Nanobody design against a Cytophagales thiol peroxidase

This site on a thiol peroxidase from Cytophagales mixes nonpolar side chains, charged groups and stretches of strand backbone. A binder has to cover the greasy parts without taking water from polar groups that it cannot then pair. The structures and binding effects below come from computation and are at best reasonable guesses, since nothing has been measured.

Target sequence: MATSKLDGQEIQLAGKIPEIGGEAPKFTIVKSDLTEMKLSDLAGNVIVIMSIPSLETGVCSKEIRTFNEKLSGMNGVKGLMVSKDLPFAMHRFCEVEGIENVIPGSDFRYGEFGRQYGMGILDGAFKGLLARAVFIVDKNMQLRYLELVDDIAHEPDYSMALDVVNKLLKD

Starting nanobody (VHH): QVQLQESGGGLVQPGGSLRLSCAASGSSDERDQMGWYRQAPGKQRELVAAILNQNHYVYADSVKGRFTISRDNAKNTVYLQMNSLKPEDTAVYYCTAYQPSQLGWYWGQGTQVTVSS

Backbone model:
Amino acid sequence: MATSKLDGQEIQLAGKIPEIGGEAPKFTIVKSDLTEMKLSDLAGNVIVIMSIPSLETGVCSKEIRTFNEKLSGMNGVKGLMVSKDLPFAMHRFCEVEGIENVIPGSDFRYGEFGRQYGMGILDGAFKGLLARAVFIVDKNMQLRYLELVDDIAHEPDYSMALDVVNKLLKD
Amino acid sequence: QVQLQESGGGLVQPGGSLRLSCAASGSSDERDQMGWYRQAPGKQRELVAAILNQNHYVYADSVKGRFTISRDNAKNTVYLQMNSLKPEDTAVYYCTAYQPSQLGWYWGQGTQVTVSS
Repeated sequence: MATSKLDGQEIQLAGKIPEIGGEAPKFTIVKSDLTEMKLSDLAGNVIVIMSIPSLETGVCSKEIRTFNEKLSGMNGVKGLMVSKDLPFAMHRFCEVEGIENVIPGSDFRYGEFGRQYGMGILDGAFKGLLARAVFIVDKNMQLRYLELVDDIAHEPDYSMALDVVNKLLKD
Repeated sequence: QVQLQESGGGLVQPGGSLRLSCAASGSSDERDQMGWYRQAPGKQRELVAAILNQNHYVYADSVKGRFTISRDNAKNTVYLQMNSLKPEDTAVYYCTAYQPSQLGWYWGQGTQVTVSS
């Protein structure tokens, strides 16, 4: 079990934090068009998975826009954002914000991502939402990077994540 | 490149305590994932404890409540406080680091811990 913070207050996380070097845990999410997608559907790409509490917070929207821009034009890379927001909210957000390079994925139906990646928040004001983290999966479905952001209100380390993506693309 | 140097191993009676230290030299970073693995004779290496980043700790079930991992960033040193030691804790303990910037794992040479009457 792991912990994080929300505005300086410690919060408990549920589920299993995966190990670097192991196979990325499987999950199915619901896309903004209500179709389902498995993580394995993205195999063969370097996959950047953004765990976020909700699209409706300023940090989440900035993170998504930043990765949407940074991943633009990169061949062999897929961005996936995961939250508990319903697909309808994800659809509206992506249309309004012009998000085309990051796939919106809702964990509302099965909850598999939260359990398998240890992102479920157990207490505090965000109980039931997902913590903020970045996971990077290589072309062979192995987990190669994990940043559990220290405080959910803070942005992830974009430069480190992109450095890892670039190194994995050269593999 | 990171070099890891363990210390603090030794012989201790059951119920005793030891504190392992791991000094990191070379290009280390607070974002590196640091931890301890152990290997008993005839067994596979197993994770004991790790600091994933900043405030995120992972422990093997067999050591929860008895072992505590900590990090002193000023000294680039990771510690493993081992309390209530049992004979089954006897192993070579290896300090490890994973550096995302290098996509690389680094291992120390190991330090022996023996728990015996």

Numbering is sequential along each chain, with no antibody scheme applied. All mutations are in the binder, and target residues are labelled as such. Each variant is built on and compared with the incumbent, the best design so far, which at first is the starting nanobody.

1. p.Pro100Leu/p.Leu103Ile ranks worse. In CDR3, Pro100 rests on target Tyr145, and Leu103 on the helix bearing target Lys167 and Leu168. The variant cannot be placed reliably, so its contacts are unknown. Losing proline's rigidity or moving the branch of residue 103 might disturb the loop.

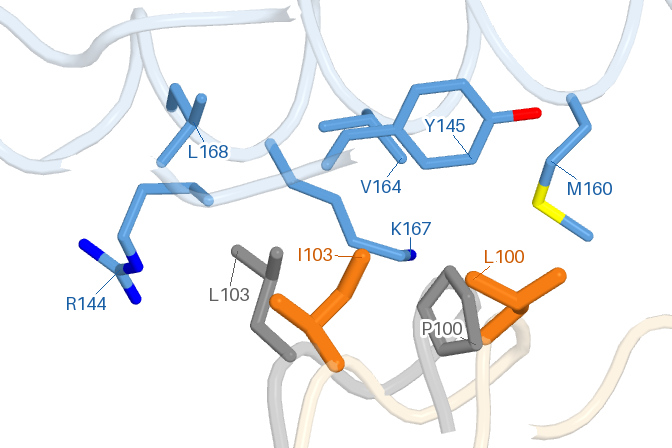
p.Pro100Leu/p.Leu103Ile overlaid on the incumbent's pose near target Tyr145, Lys167 and Leu168, with old side chains gray, new ones orange and target residues blue. In every panel, a dashed line is a polar contact in that particular model; the text follows the consensus of the predictions, so the two can differ.

2. p.Asn55Ser/p.Ser101Thr is expected to hurt binding. Asn55 in CDR2 only grazes target Thr3, Lys5 and Asp150, while Ser101 in CDR3 lies against target Met160. Both changes are conservative, yet the predicted complex becomes uncertain, and the old contacts do not say why.

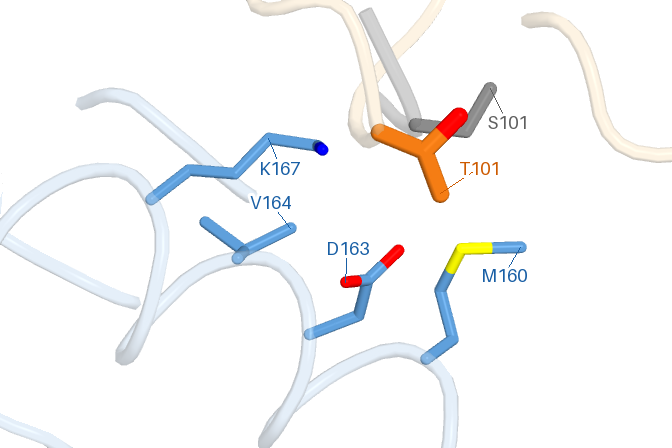
p.Ser101Thr beside target Met160 and Val164.

3. With p.Asn53Ile, the design ranks worse. Asn53 in CDR2 hydrogen-bonds to the backbone of target Leu148. Isoleucine has no polar side-chain group, which may matter in this setting, but no dependable pose is available to check.

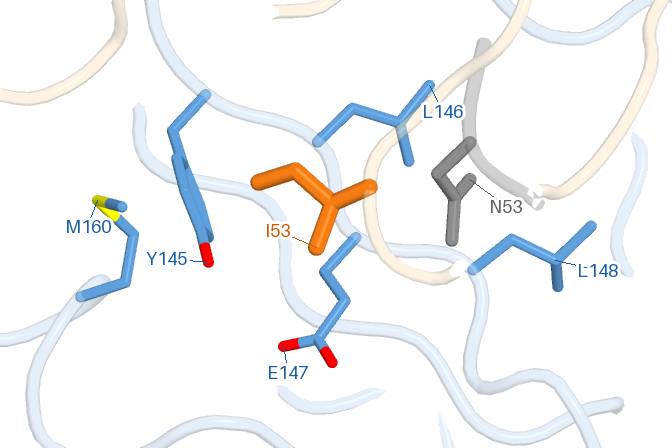
p.Asn53Ile near target Tyr145, Glu147 and Leu148.

4. p.Arg31Glu/p.Leu52Met also ranks worse. Arg31 in CDR1 forms a salt bridge with target Asp157 and leans on target Met160, whereas Leu52 in CDR2 just brushes target Ile17. The binding mode is now unresolved. Facing an aspartate with another acid is the likelier cause, though the mutations are not separated.

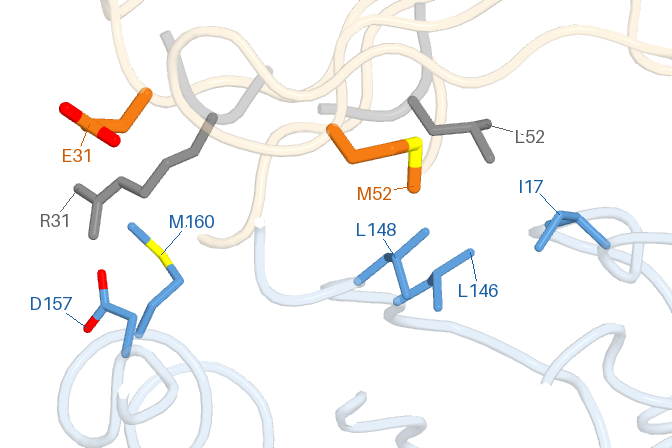
p.Arg31Glu/p.Leu52Met with target Ile17, Asp157 and Met160.

5. The pair p.Asn55Trp/p.Tyr98Trp is expected to hurt. Tyr98 in CDR3 covers target Ile20 and hydrogen-bonds to the backbone of target Arg144. Tryptophan removes its hydroxyl and also adds bulk at the peripheral position 55. Either could explain why no clear pose emerges.

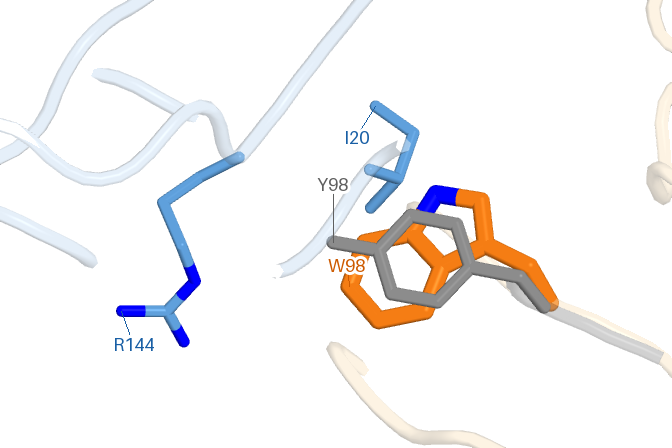
p.Tyr98Trp overlaid on the incumbent's pose at target Ile20 and Arg144.

6. p.Leu52Phe/p.His56Gln ranks below the incumbent. His56 in CDR2 hydrogen-bonds to the backbones of target Thr3 and Leu148 and sits against target Ser4 and Leu148. Glutamine may fit this junction poorly, or phenylalanine may crowd target Ile17. The placement is too doubtful to tell.

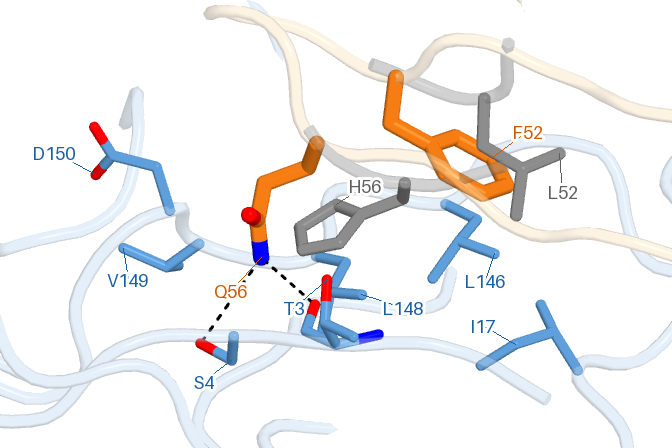
p.Leu52Phe/p.His56Gln near target Thr3, Ile17 and Leu148.

7. For p.Tyr98Ser/p.Leu103Phe, the ranking is worse. Serine is probably too short to span target Ile20 and Arg144 as Tyr98 does, and phenylalanine brings a rigid ring to where Leu103 meets the target helix. Neither new residue can be located with confidence.

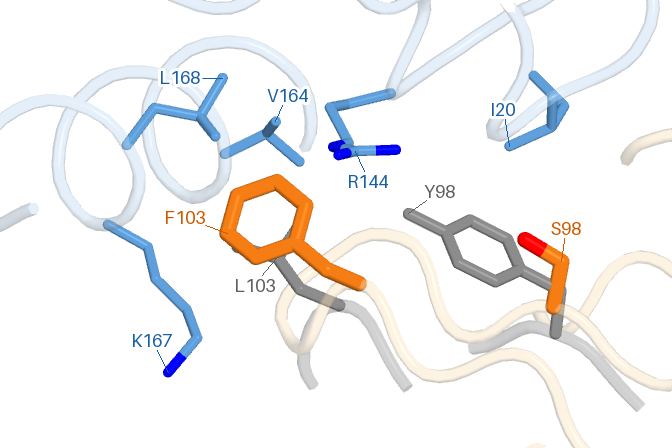
p.Tyr98Ser/p.Leu103Phe with target Ile20, Arg144, Lys167 and Leu168.

8. p.Tyr98Phe/p.Ser101His is expected to hurt binding. Phenylalanine keeps the ring that covers target Ile20 but lacks the hydroxyl, the presumed partner of the target Arg144 backbone. Histidine also enlarges the residue beside target Met160, so the unsettled pose cannot be blamed on the hydroxyl alone.

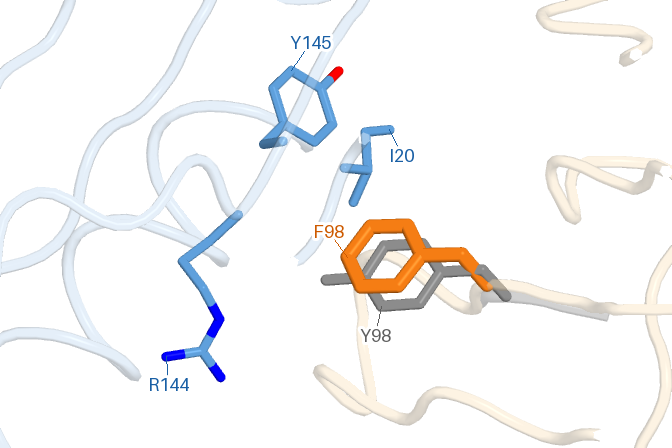
p.Tyr98Phe at target Ile20 and Arg144.

9. p.Arg31Glu/p.Ser101Gly ranks worse. Both original residues touch target Met160. Glutamate again reverses the charge opposite target Asp157, and glycine removes the side chain at 101. No credible arrangement is found, as with the earlier charge reversal.

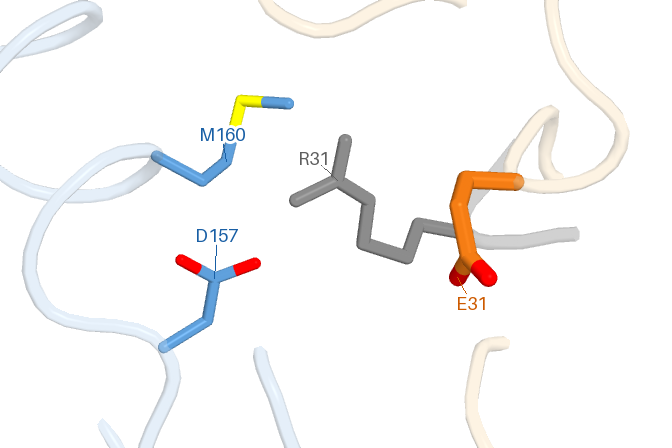
p.Arg31Glu overlaid on the incumbent's pose at target Asp157 and Met160.

10. Combining p.Tyr98Leu/p.Leu103Ile is expected to hurt. Both replacements are hydrophobic, like the target's Ile20 and Leu168, but the docking is uncertain. Greasiness alone seems insufficient: leucine lacks tyrosine's reach and hydroxyl, and isoleucine branches closer to the backbone than Leu103.

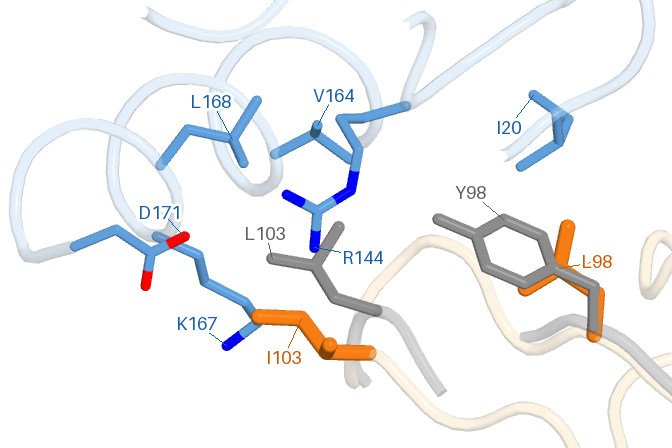
p.Tyr98Leu/p.Leu103Ile overlaid on the incumbent's pose near target Ile20, Arg144 and Leu168.

11. p.Tyr98Lys ranks worse, with no trustworthy pose. As a single mutation, it shows that the predictions are sensitive to position 98 itself. A flexible cation is plausibly a poor substitute for a ring lying on target Ile20, especially near target Arg144.

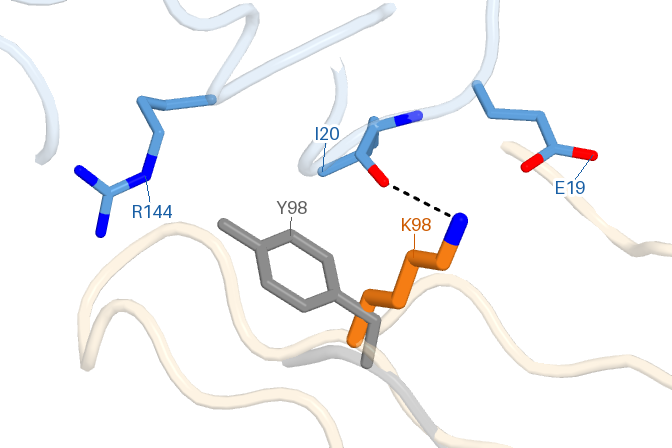
p.Tyr98Lys among target Glu19, Ile20 and Arg144.

12. p.Gln54His ranks far better and becomes the incumbent. Gln54 in CDR2 has no consistent target contact. His54 hydrogen-bonds to target Glu147 and nestles against target Glu147, Val149 and Asp150, while framework Leu47 gains a contact with target Glu19. Imidazole probably suits this acidic patch because it offers both a hydrogen-bond donor and a flat packing face.

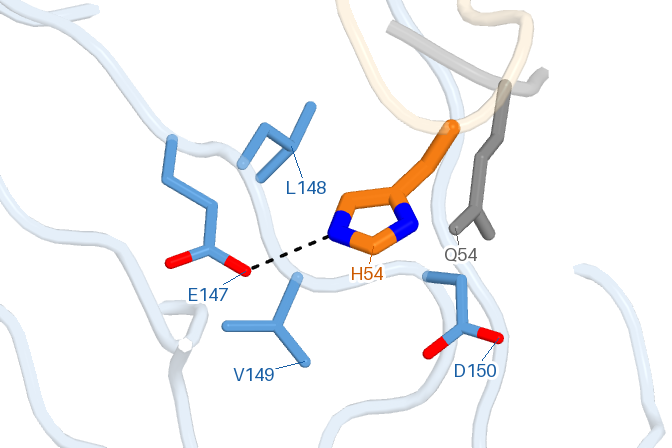
p.Gln54His beside target Glu147, Val149 and Asp150.

13. p.Asn53Ile/p.Val58Ser is expected to help and is carried forward. In the incumbent, Asn53 hydrogen-bonds to the backbones of target Leu146 and Leu148 and touches target Glu147. Ile53 trades those bonds for packing on target Tyr145 as well as Glu147. Position 58, also in CDR2, makes no lasting contact before or after. Ile53 alone ranks worse in variant 3, so its effect appears to depend on context: His54 may now anchor the loop, or Ser58 may contribute indirectly.

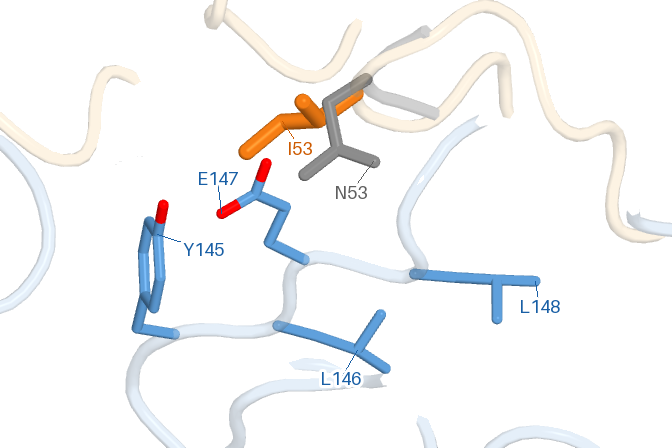
p.Asn53Ile against target Tyr145, Glu147 and Leu148.

14. p.His56Tyr/p.Trp105Tyr ranks far worse. His56 at this stage bonds to the backbones of target Thr3, Leu148 and Val149, and Trp105 in CDR3 lies on target Ile20. The variant has no well-defined pose. Tyrosine could be too large at 56, too small at 105, or both.

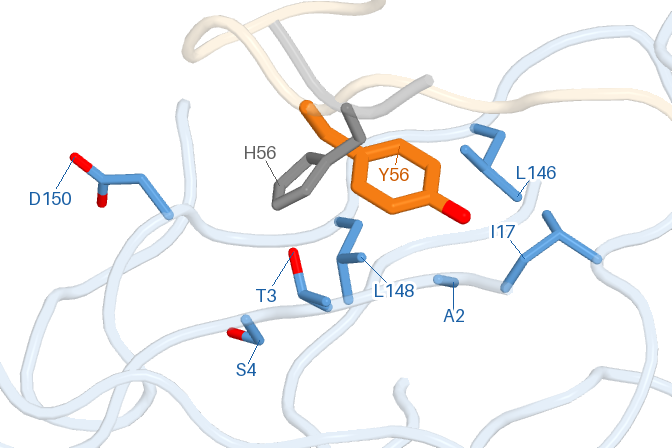
p.His56Tyr near target Thr3, Ser4 and Leu148.

15. p.His56Gly/p.Pro100Thr ranks better and takes over as incumbent. In place of histidine's several contacts, Gly56 makes one backbone-to-backbone hydrogen bond with target Leu148. Thr100 keeps proline's contact with target Tyr145 and adds target Met160 and Val164. Leu52 now meets target Leu148, and Ile53 gains a backbone bond to that residue and packing on target Met160. The Leu47 contact with target Glu19 and the His54 packing on target Asp150 are lost. Glycine may let CDR2 settle closer to the strand while threonine fills space by the helix, but neither can be credited alone.

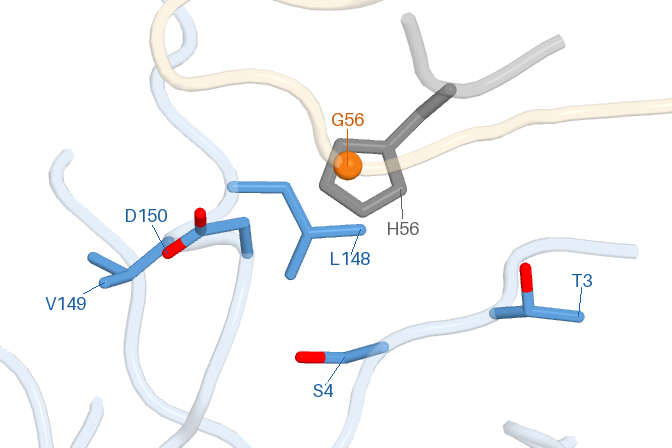
p.His56Gly near target Thr3, Leu148 and Val149.

16. p.Tyr57Trp/p.Tyr59Lys is expected to hurt a great deal. These CDR2 positions keep their backbone bonds to target Thr3 and Met1, respectively, and Trp57 even adds a hydrogen bond and packing with target Thr3. Elsewhere, framework Lys64 loses its bond to target Gln12, and Thr100 loses target Val164. This might reflect a shifted binder, but the contacts do not fully explain so large a drop.

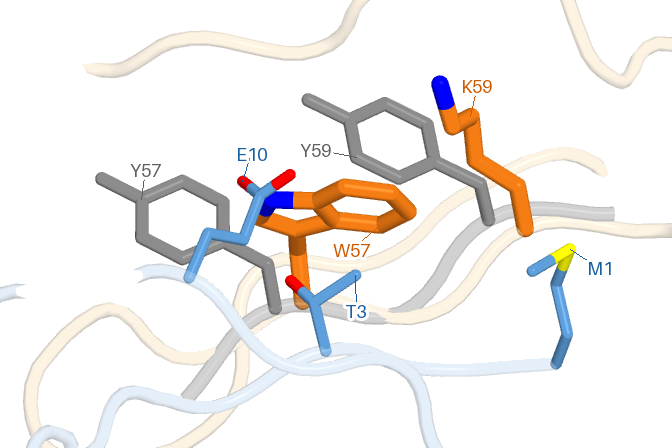
p.Tyr57Trp/p.Tyr59Lys beside target Met1, Thr3 and Glu10.

17. p.Arg31Ile ranks far worse. Isoleucine could in principle pack on target Met160, but it cannot replace the salt bridge to target Asp157, and the complex is no longer predicted with confidence. Together with both glutamate variants, this suggests that the positive charge or long reach of Arg31 matters.

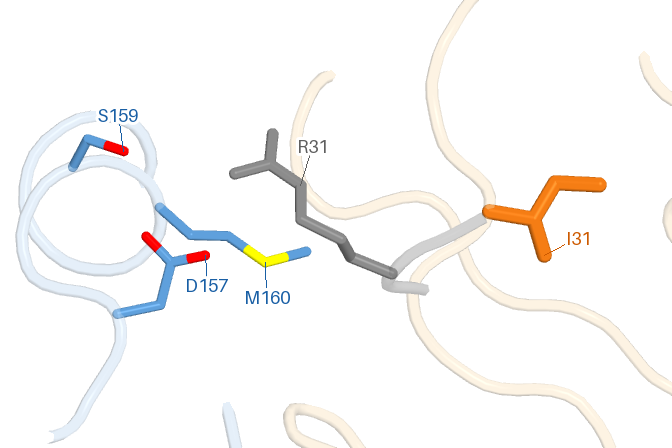
p.Arg31Ile overlaid on the incumbent's pose at target Asp157 and Met160.

The best design overall is variant 15, which carries p.Asn53Ile/p.Gln54His/p.His56Gly/p.Val58Ser/p.Pro100Thr. It ranks far better than the start, and its interface is predicted with confidence.

Final sequence: QVQLQESGGGLVQPGGSLRLSCAASGSSDERDQMGWYRQAPGKQRELVAAILIHNGYSYADSVKGRFTISRDNAKNTVYLQMNSLKPEDTAVYYCTAYQTSQLGWYWGQGTQVTVSS

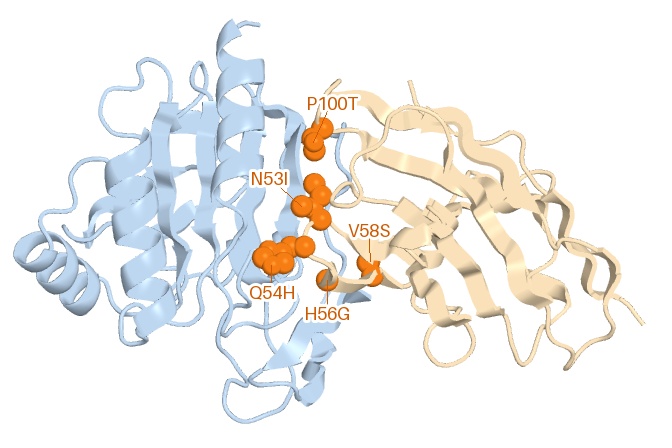
The final complex, with the target pale blue, the binder pale orange and the side chains that differ from the start as orange spheres.

The predictions favor a binder whose CDR2 pairs with target backbone: Ile53 and Gly56 with target Leu148, His54 with target Asp150, and Tyr57 and Tyr59 with the target's N-terminal strand. Histidine at 54, bonding to target Glu147, is the one gain isolated by a single mutation. Alongside it, the favored combination has a nonpolar residue at 53 over target Tyr145, glycine at 56, serine at 58 and compact threonine at 100 against target Tyr145, Met160 and Val164.

Around this core, the predictions favor keeping arginine at 31 for target Asp157, tyrosine at 98 for target Ile20 and the Arg144 backbone, leucine at 103 on the helix and tryptophan at 105 on target Ile20. Framework Tyr37 and Lys64 add hydrogen bonds to target Glu19 and Gln12. The clearest things to avoid are losing Arg31, placing lysine at 98 and installing Ile53 alone in the starting loop. Other replacements at 98, changes at 101 or 103, tyrosine at 56 or 105, and the Trp57 and Lys59 pair are also disfavored, though only as parts of double mutations.